Designing an antibody Fv against UPF0235 protein COY05_03170

How does an antibody hold a surface where oily and charged side chains lie side by side? The site on UPF0235 protein COY05_03170, from unclassified Candidatus Peregrinibacteria, poses this problem. Its strands offer leucines, an isoleucine and a tyrosine among basic residues, while neighboring loops carry glutamates. A binder has to cover the hydrophobic groups without cutting the charges off from water or a partner.

The target sequence, possibly one domain of the protein: MTIDKKIIKISIPSSGYLRIKVIPKSQRTEITEILDDKENGPTYKIKIAAPAEKGKANATLIKFLSKELKIQTEKISIISGKTEHLKLVKISA

The starting Fv: VH: QVQLQQPGTELVKPGASVKLSCKASGYTFTSYYMHWVKQRPGQGLEWIGHIKVGNDDTNYNEKFKRMATLTVDKSSSTAYMQLSSLTSEDSAVYYCARGLLPLPGAMAYWGQGTSVTVSS VL: EIQMTQTTSSLSASLGDRVTISCRASQDIRMHVNWYQQKPDGTVKLLIYYAELLGSGVPSRFSGSGSGTDYSLTISNLEQEDIATYFCQQGDELPATFGGGTKLEIK

The predicted pose of the binder on its target:
Amino acid sequence: MTIDKKIIKISIPSSGYLRIKVIPKSQRTEITEILDDKENGPTYKIKIAAPAEKGKANATLIKFLSKELKIQTEKISIISGKTEHLKLVKISA
Amino acid sequence: QVQLQQPGTELVKPGASVKLSCKASGYTFTSYYMHWVKQRPGQGLEWIGHIKVGNDDTNYNEKFKRMATLTVDKSSSTAYMQLSSLTSEDSAVYYCARGLLPLPGAMAYWGQGTSVTVSS
Amino acid sequence: EIQMTQTTSSLSASLGDRVTISCRASQDIRMHVNWYQQKPDGTVKLLIYYAELLGSGVPSRFSGSGSGTDYSLTISNLEQEDIATYFCQQGDELPATFGGGTKLEIK
């Protein structure tokens, strides 16, 4: 029975910034976990169905967030961590 | 709990060297930059440099490049700064500070500082 | 290297006041400004990073704003524990550089 699969939704903080840890080279793009870091607050762990190459994983992440949050890709900016697995992302109003 | 332990004081003669320590605990030492910052009495803050602990990649403020050397000992989770050829201008408090991810230029946690006095 | 200027070196205010401390960069630093509190005992704490994000455990009465070359730290509802010196710092280019500090006193 597979009914216990958790559905994870992104809650955008009032600041408009999201912390995201990317896992590239995955079979599908999906949110797998919310890491509750005492120092930094919630971090969304997201598997990305794309190669580890920074441009491809980043483009897939932006497309996924656009669809997940129902916002235009132009409102999604990776502020820091473009070449790292841990990213700071701004969602513009 | 992130902690950075520094010795409180060091007394040094002019022309000598000193090796300052910064012992880290409460986080994954190799994942972060360690910064070093100088403050003379009643003065502002000067950035000396930083080291990316995981790969020993270092960057120095040109002002300090000839006298400061940043190293780490991963097995003891300790960062070091060696200061050489000291003069009275080098009497100051020296802080270590851990960078923030994913913005490593922000210094999220600071040691209490080591007061270095250079006197004859 | 980028110069950071805090023109106000000291500031006096009353408990409960709203205080704003300014910082100007010699060039656009693209929101890469951080604010630090240094208590009289020398203890340093990150308050604000990336111009507007709160550091860990920092009360919401602290806020940051600005863009381009002009940035500010605001403390609302001033409390006794806010007696400190406040520094801005740019993280846009190496070497990292700090403002000269603004010493806050409660009258």
């Amino acid at each position: 029975m597979t009914i216990d699969k958790k559905i994870i939704k992104i809650s955008i903080p009032s600041s408009g910034y999201l912390r995201i840890k990317v896992i590239p080279k995955s079979q599908r793009t999906e949110i797998t976990e919310i890491l509750d870091d005492k120092e930094n607050g919630p971090t969304y762990k997201i598997k990305i169905a794309a190669p580890a190459e920074k441009g491809k994983a980043n483009a897939t992440l932006i497309k996924f967030l656009s669809k997940e949050l129902k916002i235009q890709t132009e409102k999604i900016s990776i502020i820091s961590g473009k070449t790292e697995h841990l990213k700071l992302v701004k969602i513009s109003a | 709990q992130v902690q950075l332990q520094q010795p409180g004081t060091e007394l040094v003669k002019p022309g000598a060297s000193v090796k300052l320590s910064c012992k880290a605990s409460g986080y994954t030492f190799t994942s972060y930059y360690m910064h070093w910052v100088k403050q003379r009495p009643g003065q502002g803050l000067e950035w000396i440099g930083h080291i990316k602990v995981g790969n020993d990649d270092t960057n120095y403020n040109e002002k300090f490049k000839r006298m400061a050397t940043l190293t780490v000992d991963k097995s003891s989770s300790t960062a070091y700064m060696q200061l050489s050829s000291l003069t009275s201008e080098d009497s100051a408090v020296y802080y270590c500070a851990r960078g923030l991810l994913p913005l490593p230029g922000a210094m999220a946690y600071w040691g209490q500082g080591t007061s270095v006095t250079v006197s004859s | 290297e980028i110069q950071m200027t805090q023109t106000t070196s000291s500031l006096s205010a009353s408990l409960g006041d709203r205080v704003t401390i300014s910082c100007r960069a010699s060039q656009d630093i693209r929101m890469h400004v951080n604010w630090y509190q240094q208590k009289p005992d020398g203890t340093v704490k990150l308050l604000i990073y990336y111009a507007e994000l709160l550091g860990s455990g920092v009360p919401s009465r602290f806020s940051g704003s600005g863009s381009g070359t002009d940035y500010s730290l605001t403390i609302s509802n001033l409390e006794q524990e806010d007696i400190a010196t406040y520094f801005c710092q740019q993280g846009d280019e190496l070497p990292a550089t700090f403002g000269g500090g603004t010493k806050l006193e409660i009258k």

All structures and binding outcomes here come from a model, and none is a measurement. Numbering runs sequentially along each chain, not by an antibody scheme. Each round mutates the working design, the best so far, and is compared with it.

We begin in CDR-H3, where VH L103 rests against target S80 and L88. What does VH L103->A do?

Prediction: The design is far less likely to bind, and the model cannot place it on the target with confidence. Alanine presumably falls short of the surface that leucine covers, giving up a hydrophobic contact. Leucine stays.

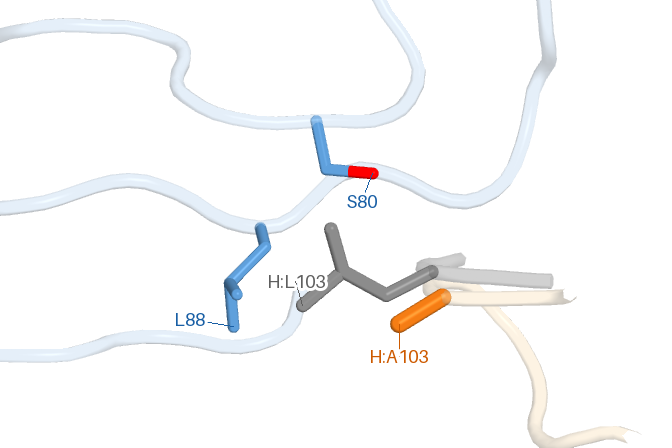
VH L103->A beside target S80 and L88, with the old side chain in gray, the new one in orange and target residues in blue. Here and below, any dashes link polar atoms that lie close in one sampled model; a bond that most other predictions lack is treated as absent in the text.

Next comes VH G105->R / VL M31->K / VL A96->L. None of the original residues has a lasting contact with the target. What happens when they change together?

Prediction: By the model, binding is about as likely as before. VL K31 forms a hydrogen bond to target Y17, while the other two still make no lasting contact. An exposed hydrogen bond may gain little, since water already satisfies both partners. The mutations are set aside.

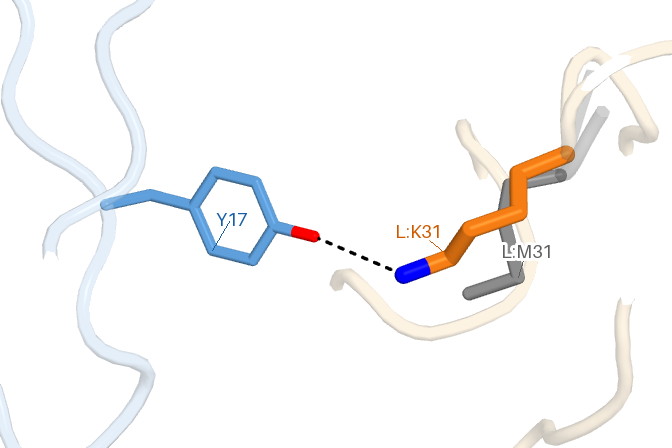
VL M31->K with target Y17.

VH K52, in CDR-H2, also lacks a stable contact. How does VH K52->R fare, keeping the charge but spreading it over a longer side chain?

Prediction: The likelihood of binding hardly moves. Arginine forms a salt bridge with target E84, but the cost of shedding water and fixing flexible side chains may cancel the attraction. The working design keeps lysine.

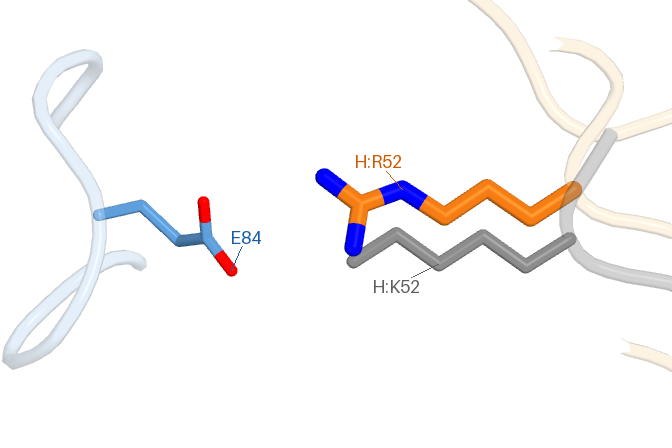
VH K52->R with target E84.

Back in CDR-H3, VH L100 only grazes target E39 and N40. What should we expect from VH L100->H?

Prediction: The model finds it neither more nor less likely to bind. Histidine hydrogen-bonds to target N40, but it is mostly uncharged at neutral pH and probably offers the neighboring glutamate little. It is not adopted.

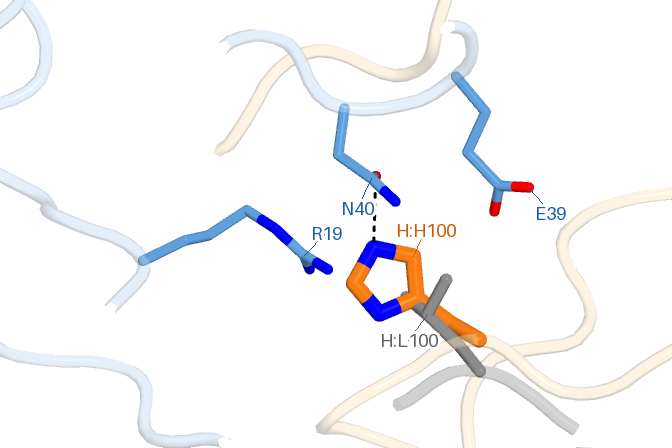
VH L100->H with target R19, E39 and N40.

Target E39 forms a salt bridge with VH R98 of CDR-H3. It also touches VL S56 of CDR-L2, which hydrogen-bonds to its backbone. What follows from VH R98->G / VL S56->R?

Prediction: Binding becomes much less likely, and no reliable modelled complex emerges. Glycine cannot make the salt bridge, and arginine may be too bulky for the serine's place. Either could be responsible, and both are dropped.

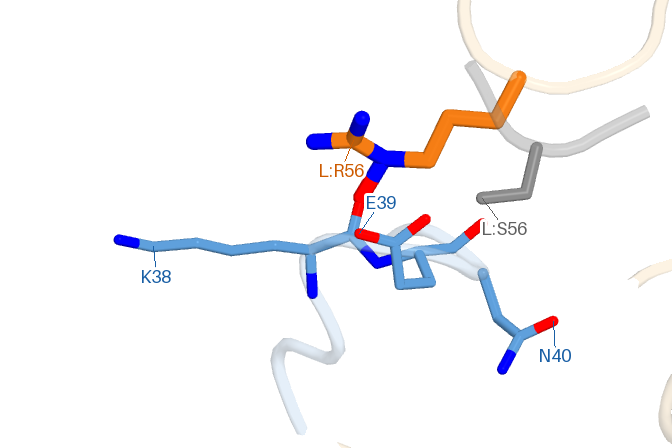
VL S56->R with target K38, E39 and N40.

Return to VH L100, at the fringe of target E39 and N40. What about VH L100->K?

Prediction: This design is more likely to bind, by the model. Lysine still only brushes the same residues, so the contacts do not explain the gain. A full positive charge near a glutamate is a plausible cause, since neither leucine nor histidine reliably supplies one. VH K100 enters the working design.

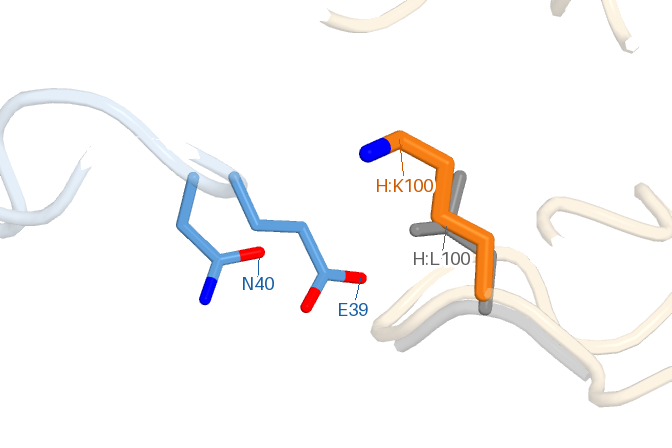
VH L100->K with target E39 and N40.

Now take VH A106->V / VL D92->K, in CDR-H3 and CDR-L3. Neither original residue stays in touch with the target. Does the pair matter?

Prediction: The modelled chance of binding rises. The new residues make no lasting contact either, but VH K100 gains a salt bridge to target E39, while VH P102 loses its close fit against target S80. Valine might adjust the loop, or the charge reversal might favor the approach to the acidic loop; the effects cannot be separated. Both mutations are carried forward.

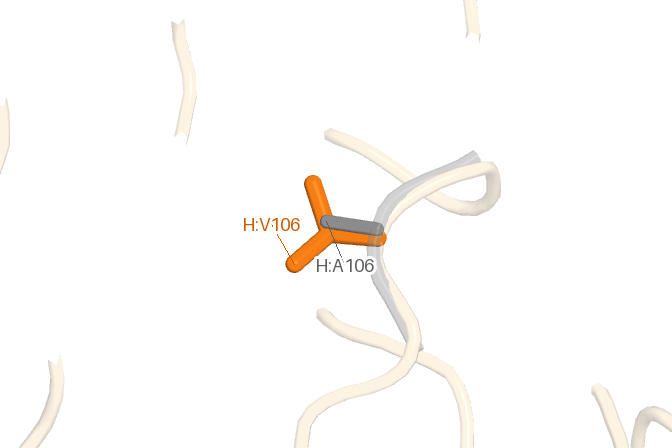
VH A106->V, with no target residue near enough to be drawn.

VH V53, in CDR-H2, has no regular target contact, and VH L103 lies against target S80 and L88. What does VH V53->P / VH L103->F bring?

Prediction: The model rates the design less likely to bind. Phenylalanine meets the same target residues, and VH P102 settles against target S80 again, so the contacts do not account for the drop. The ring may fit less well than leucine, or proline may strain CDR-H2. Neither is kept.

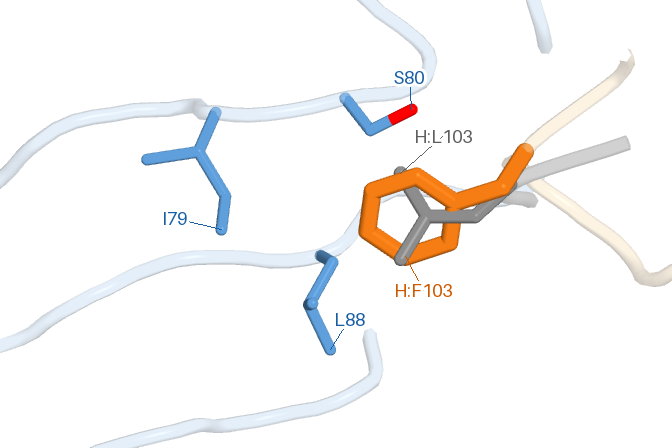
VH L103->F with target I79, S80 and L88.

In CDR-H3, VH P102 lies against target L86, K87 and L88, and its backbone hydrogen-bonds to target S80. In CDR-L2, VL E52 touches and hydrogen-bonds to target Y17 and forms a salt bridge with target K90. How does VH P102->F / VL E52->W turn out?

Prediction: It is far less likely to bind, by the model. Phenylalanine keeps the backbone bond and reaches target R19 and T43, but leaves target L88. Tryptophan leans on target Y17 with neither of glutamate's polar links. VH K100 loses its bonds to target E39 and N40, and VH L101 its backbone bond to target R19. New contacts, from VH L101 to target N40 and VL H32 to the backbone of target I79, apparently do not compensate. The rings may displace the loops, and the working design stands.

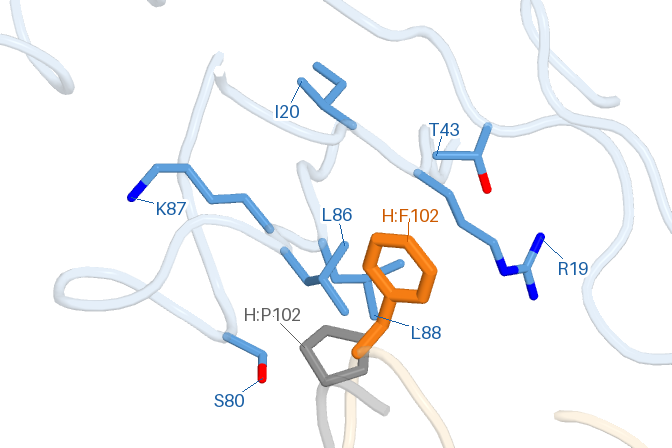
VH P102->F with target residues including R19, T43, S80, L86, K87 and L88.

Consider VH R98->E / VH L101->T / VH P102->F. The arginine pairs with target E39, the leucine's backbone bonds to target R19, and the proline sits against target L86 to L88. What is the result?

Prediction: The modelled likelihood of binding falls sharply. VH E98 has no lasting contact, VH T101 merely skims target L86, and VH K100 loses its salt bridge. VH F102 keeps the backbone bond to target S80 and touches target R19, L86 and L88. Repulsion between VH E98 and target E39 is a reasonable suspect, though a reshaped loop could also contribute. All three are discarded.

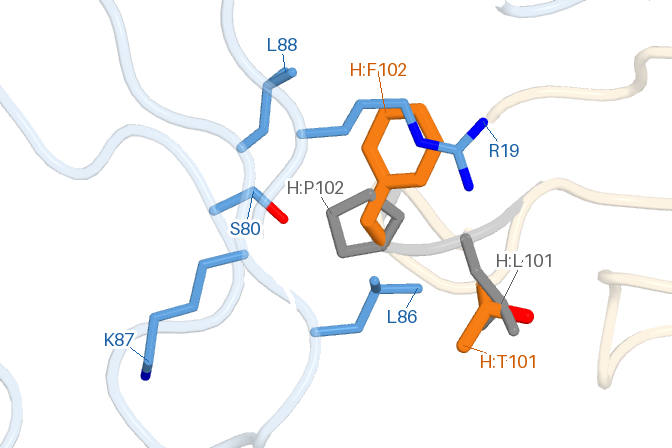
VH P102->F / VH L101->T with target R19, S80, L86, K87 and L88.

Neither VH G105 in CDR-H3 nor VL R30 in CDR-L1 holds a contact with the target. What comes of VH G105->L / VL R30->K?

Prediction: Binding is roughly as likely as before, according to the model. Neither replacement engages the target, which probably explains the tolerance, although VH P102 regains its fit against target S80. The working design is unchanged.

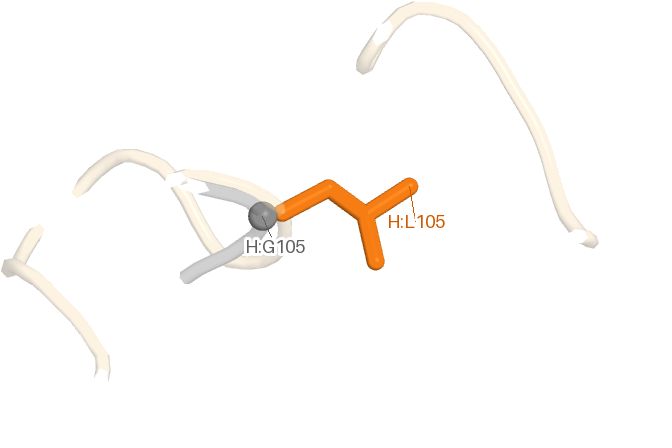
VH G105->L, with no target residue within drawing range.

VH Y109, at the end of CDR-H3, rests against target E39, the partner of VH R98, while VH P102 lies along target L86 to L88. What does VH R98->Y / VH P102->H / VH Y109->K do?

Prediction: Binding is much less likely, and the model finds no convincing placement. Both parts of the site are probably disturbed at once, and the new lysine does not rescue the design. No single mutation can be blamed, and none is retained.

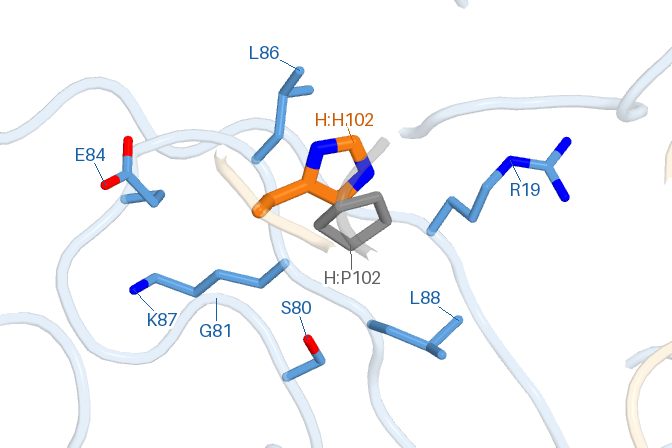
VH P102->H with target residues including R19, S80, E84, L86, K87 and L88.

VH L101 bonds to target R19 through its backbone. What happens with VH L101->P alone?

Prediction: The model sees essentially no change in the chance of binding. The backbone bond survives, presumably through the carbonyl, since proline has no amide hydrogen. VH P102 again fits against target S80. Leucine's side chain seems dispensable, but it remains for now.

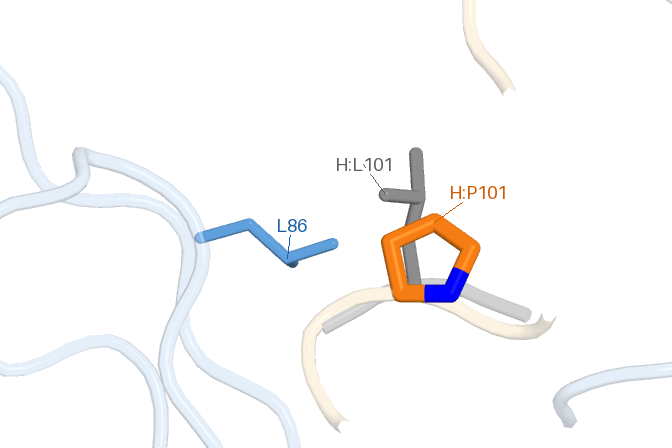
VH L101->P with target L86.

Now try VH L101->P / VL R30->K / VL Y50->H. The leucine makes that backbone bond, the arginine has no steady partner, and the CDR-L2 tyrosine lies against target Y17 and I79. How does this combination do?

Prediction: By the model, it is more likely to bind. VL H50 keeps tyrosine's contacts, and VL K30 stays free. VH P101 keeps the backbone bond and now touches target L86, VH P102 fits against target S80, and VH K52 gains a salt bridge to target E84. The smaller ring may let the Fv seat differently, but histidine is never tested alone, so the credit belongs to the combination. All three join the working design.

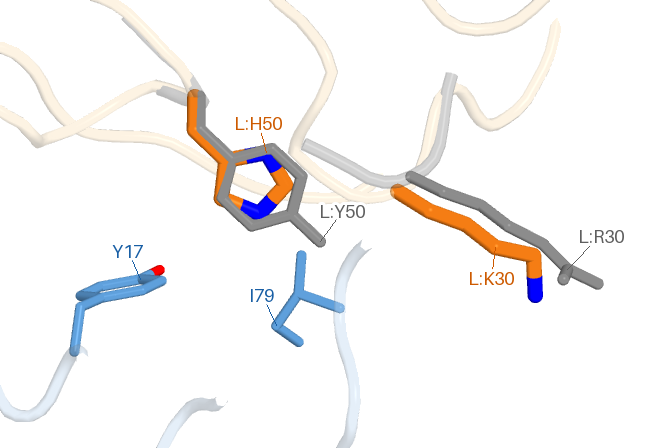
VL Y50->H / VL R30->K with target Y17 and I79.

VH K52 now pairs with target E84, and VH P104 in CDR-H3 just brushes target S80. What about VH K52->R / VH P104->K?

Prediction: The modelled odds of binding stay about level. Arginine preserves the salt bridge, and VH K104 only grazes target E84. Extra charge here seems to add little, and neither mutation is taken up.

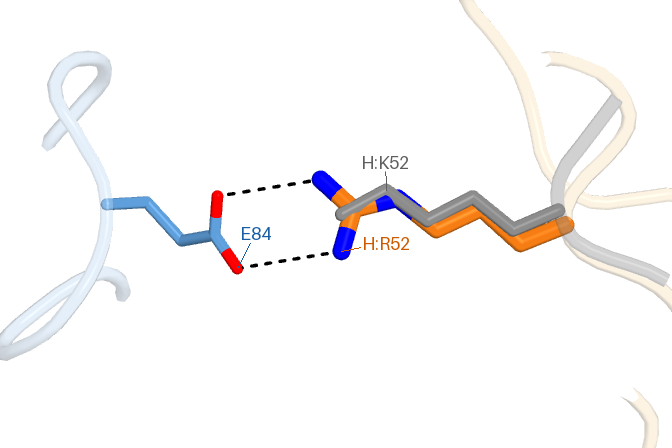
VH K52->R with target E84.

The best design overall therefore carries VH L100->K / VH L101->P / VH A106->V / VL R30->K / VL Y50->H / VL D92->K. By the model, it is far more likely to bind than the starting Fv, and its interface is predicted with confidence.

Its sequences: VH: QVQLQQPGTELVKPGASVKLSCKASGYTFTSYYMHWVKQRPGQGLEWIGHIKVGNDDTNYNEKFKRMATLTVDKSSSTAYMQLSSLTSEDSAVYYCARGKPPLPGVMAYWGQGTSVTVSS VL: EIQMTQTTSSLSASLGDRVTISCRASQDIKMHVNWYQQKPDGTVKLLIYHAELLGSGVPSRFSGSGSGTDYSLTISNLEQEDIATYFCQQGKELPATFGGGTKLEIK

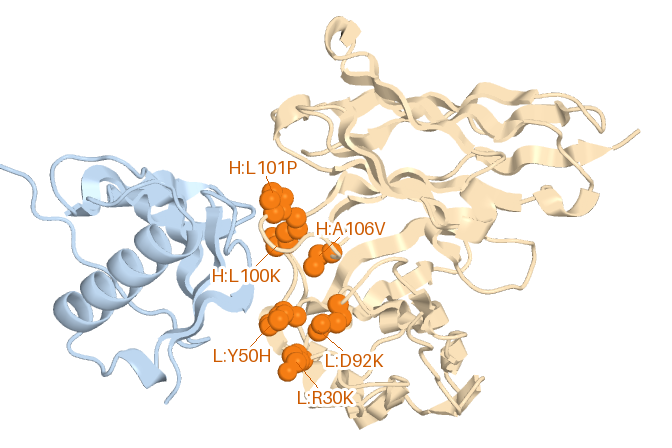
The whole final complex, with the target in pale blue, the binder in pale orange and side chains that differ from the start as orange spheres.

So what does this target want? Along the strands, the predictions favor a compact, hydrophobic CDR-H3 tip. VH P101 and P102 make backbone bonds to target R19 and S80 and lie against target L86 to L88, while VH L103 covers target S80 and L88. VH 101 accepts leucine or proline, but VH 103 appears to need more bulk than alanine.

Around target E39, they favor positive charge from VH R98 and K100, flanked by VH Y109 and a small VL S56, with the lysine also bonding to target N40. At target E84, either lysine or arginine serves at VH 52. For target Y17, the favored arrangement is a ring at VL 50, histidine in the best design, beside VL L53 and an acidic VL E52 that also pairs with target K90.

The predictions argue against replacing VH R98, putting aromatic rings at VH 102 or 103, or trading VL E52 for tryptophan, though each of these is tested only alongside other mutations. They also caution that a new hydrogen bond or salt bridge need not make binding more likely.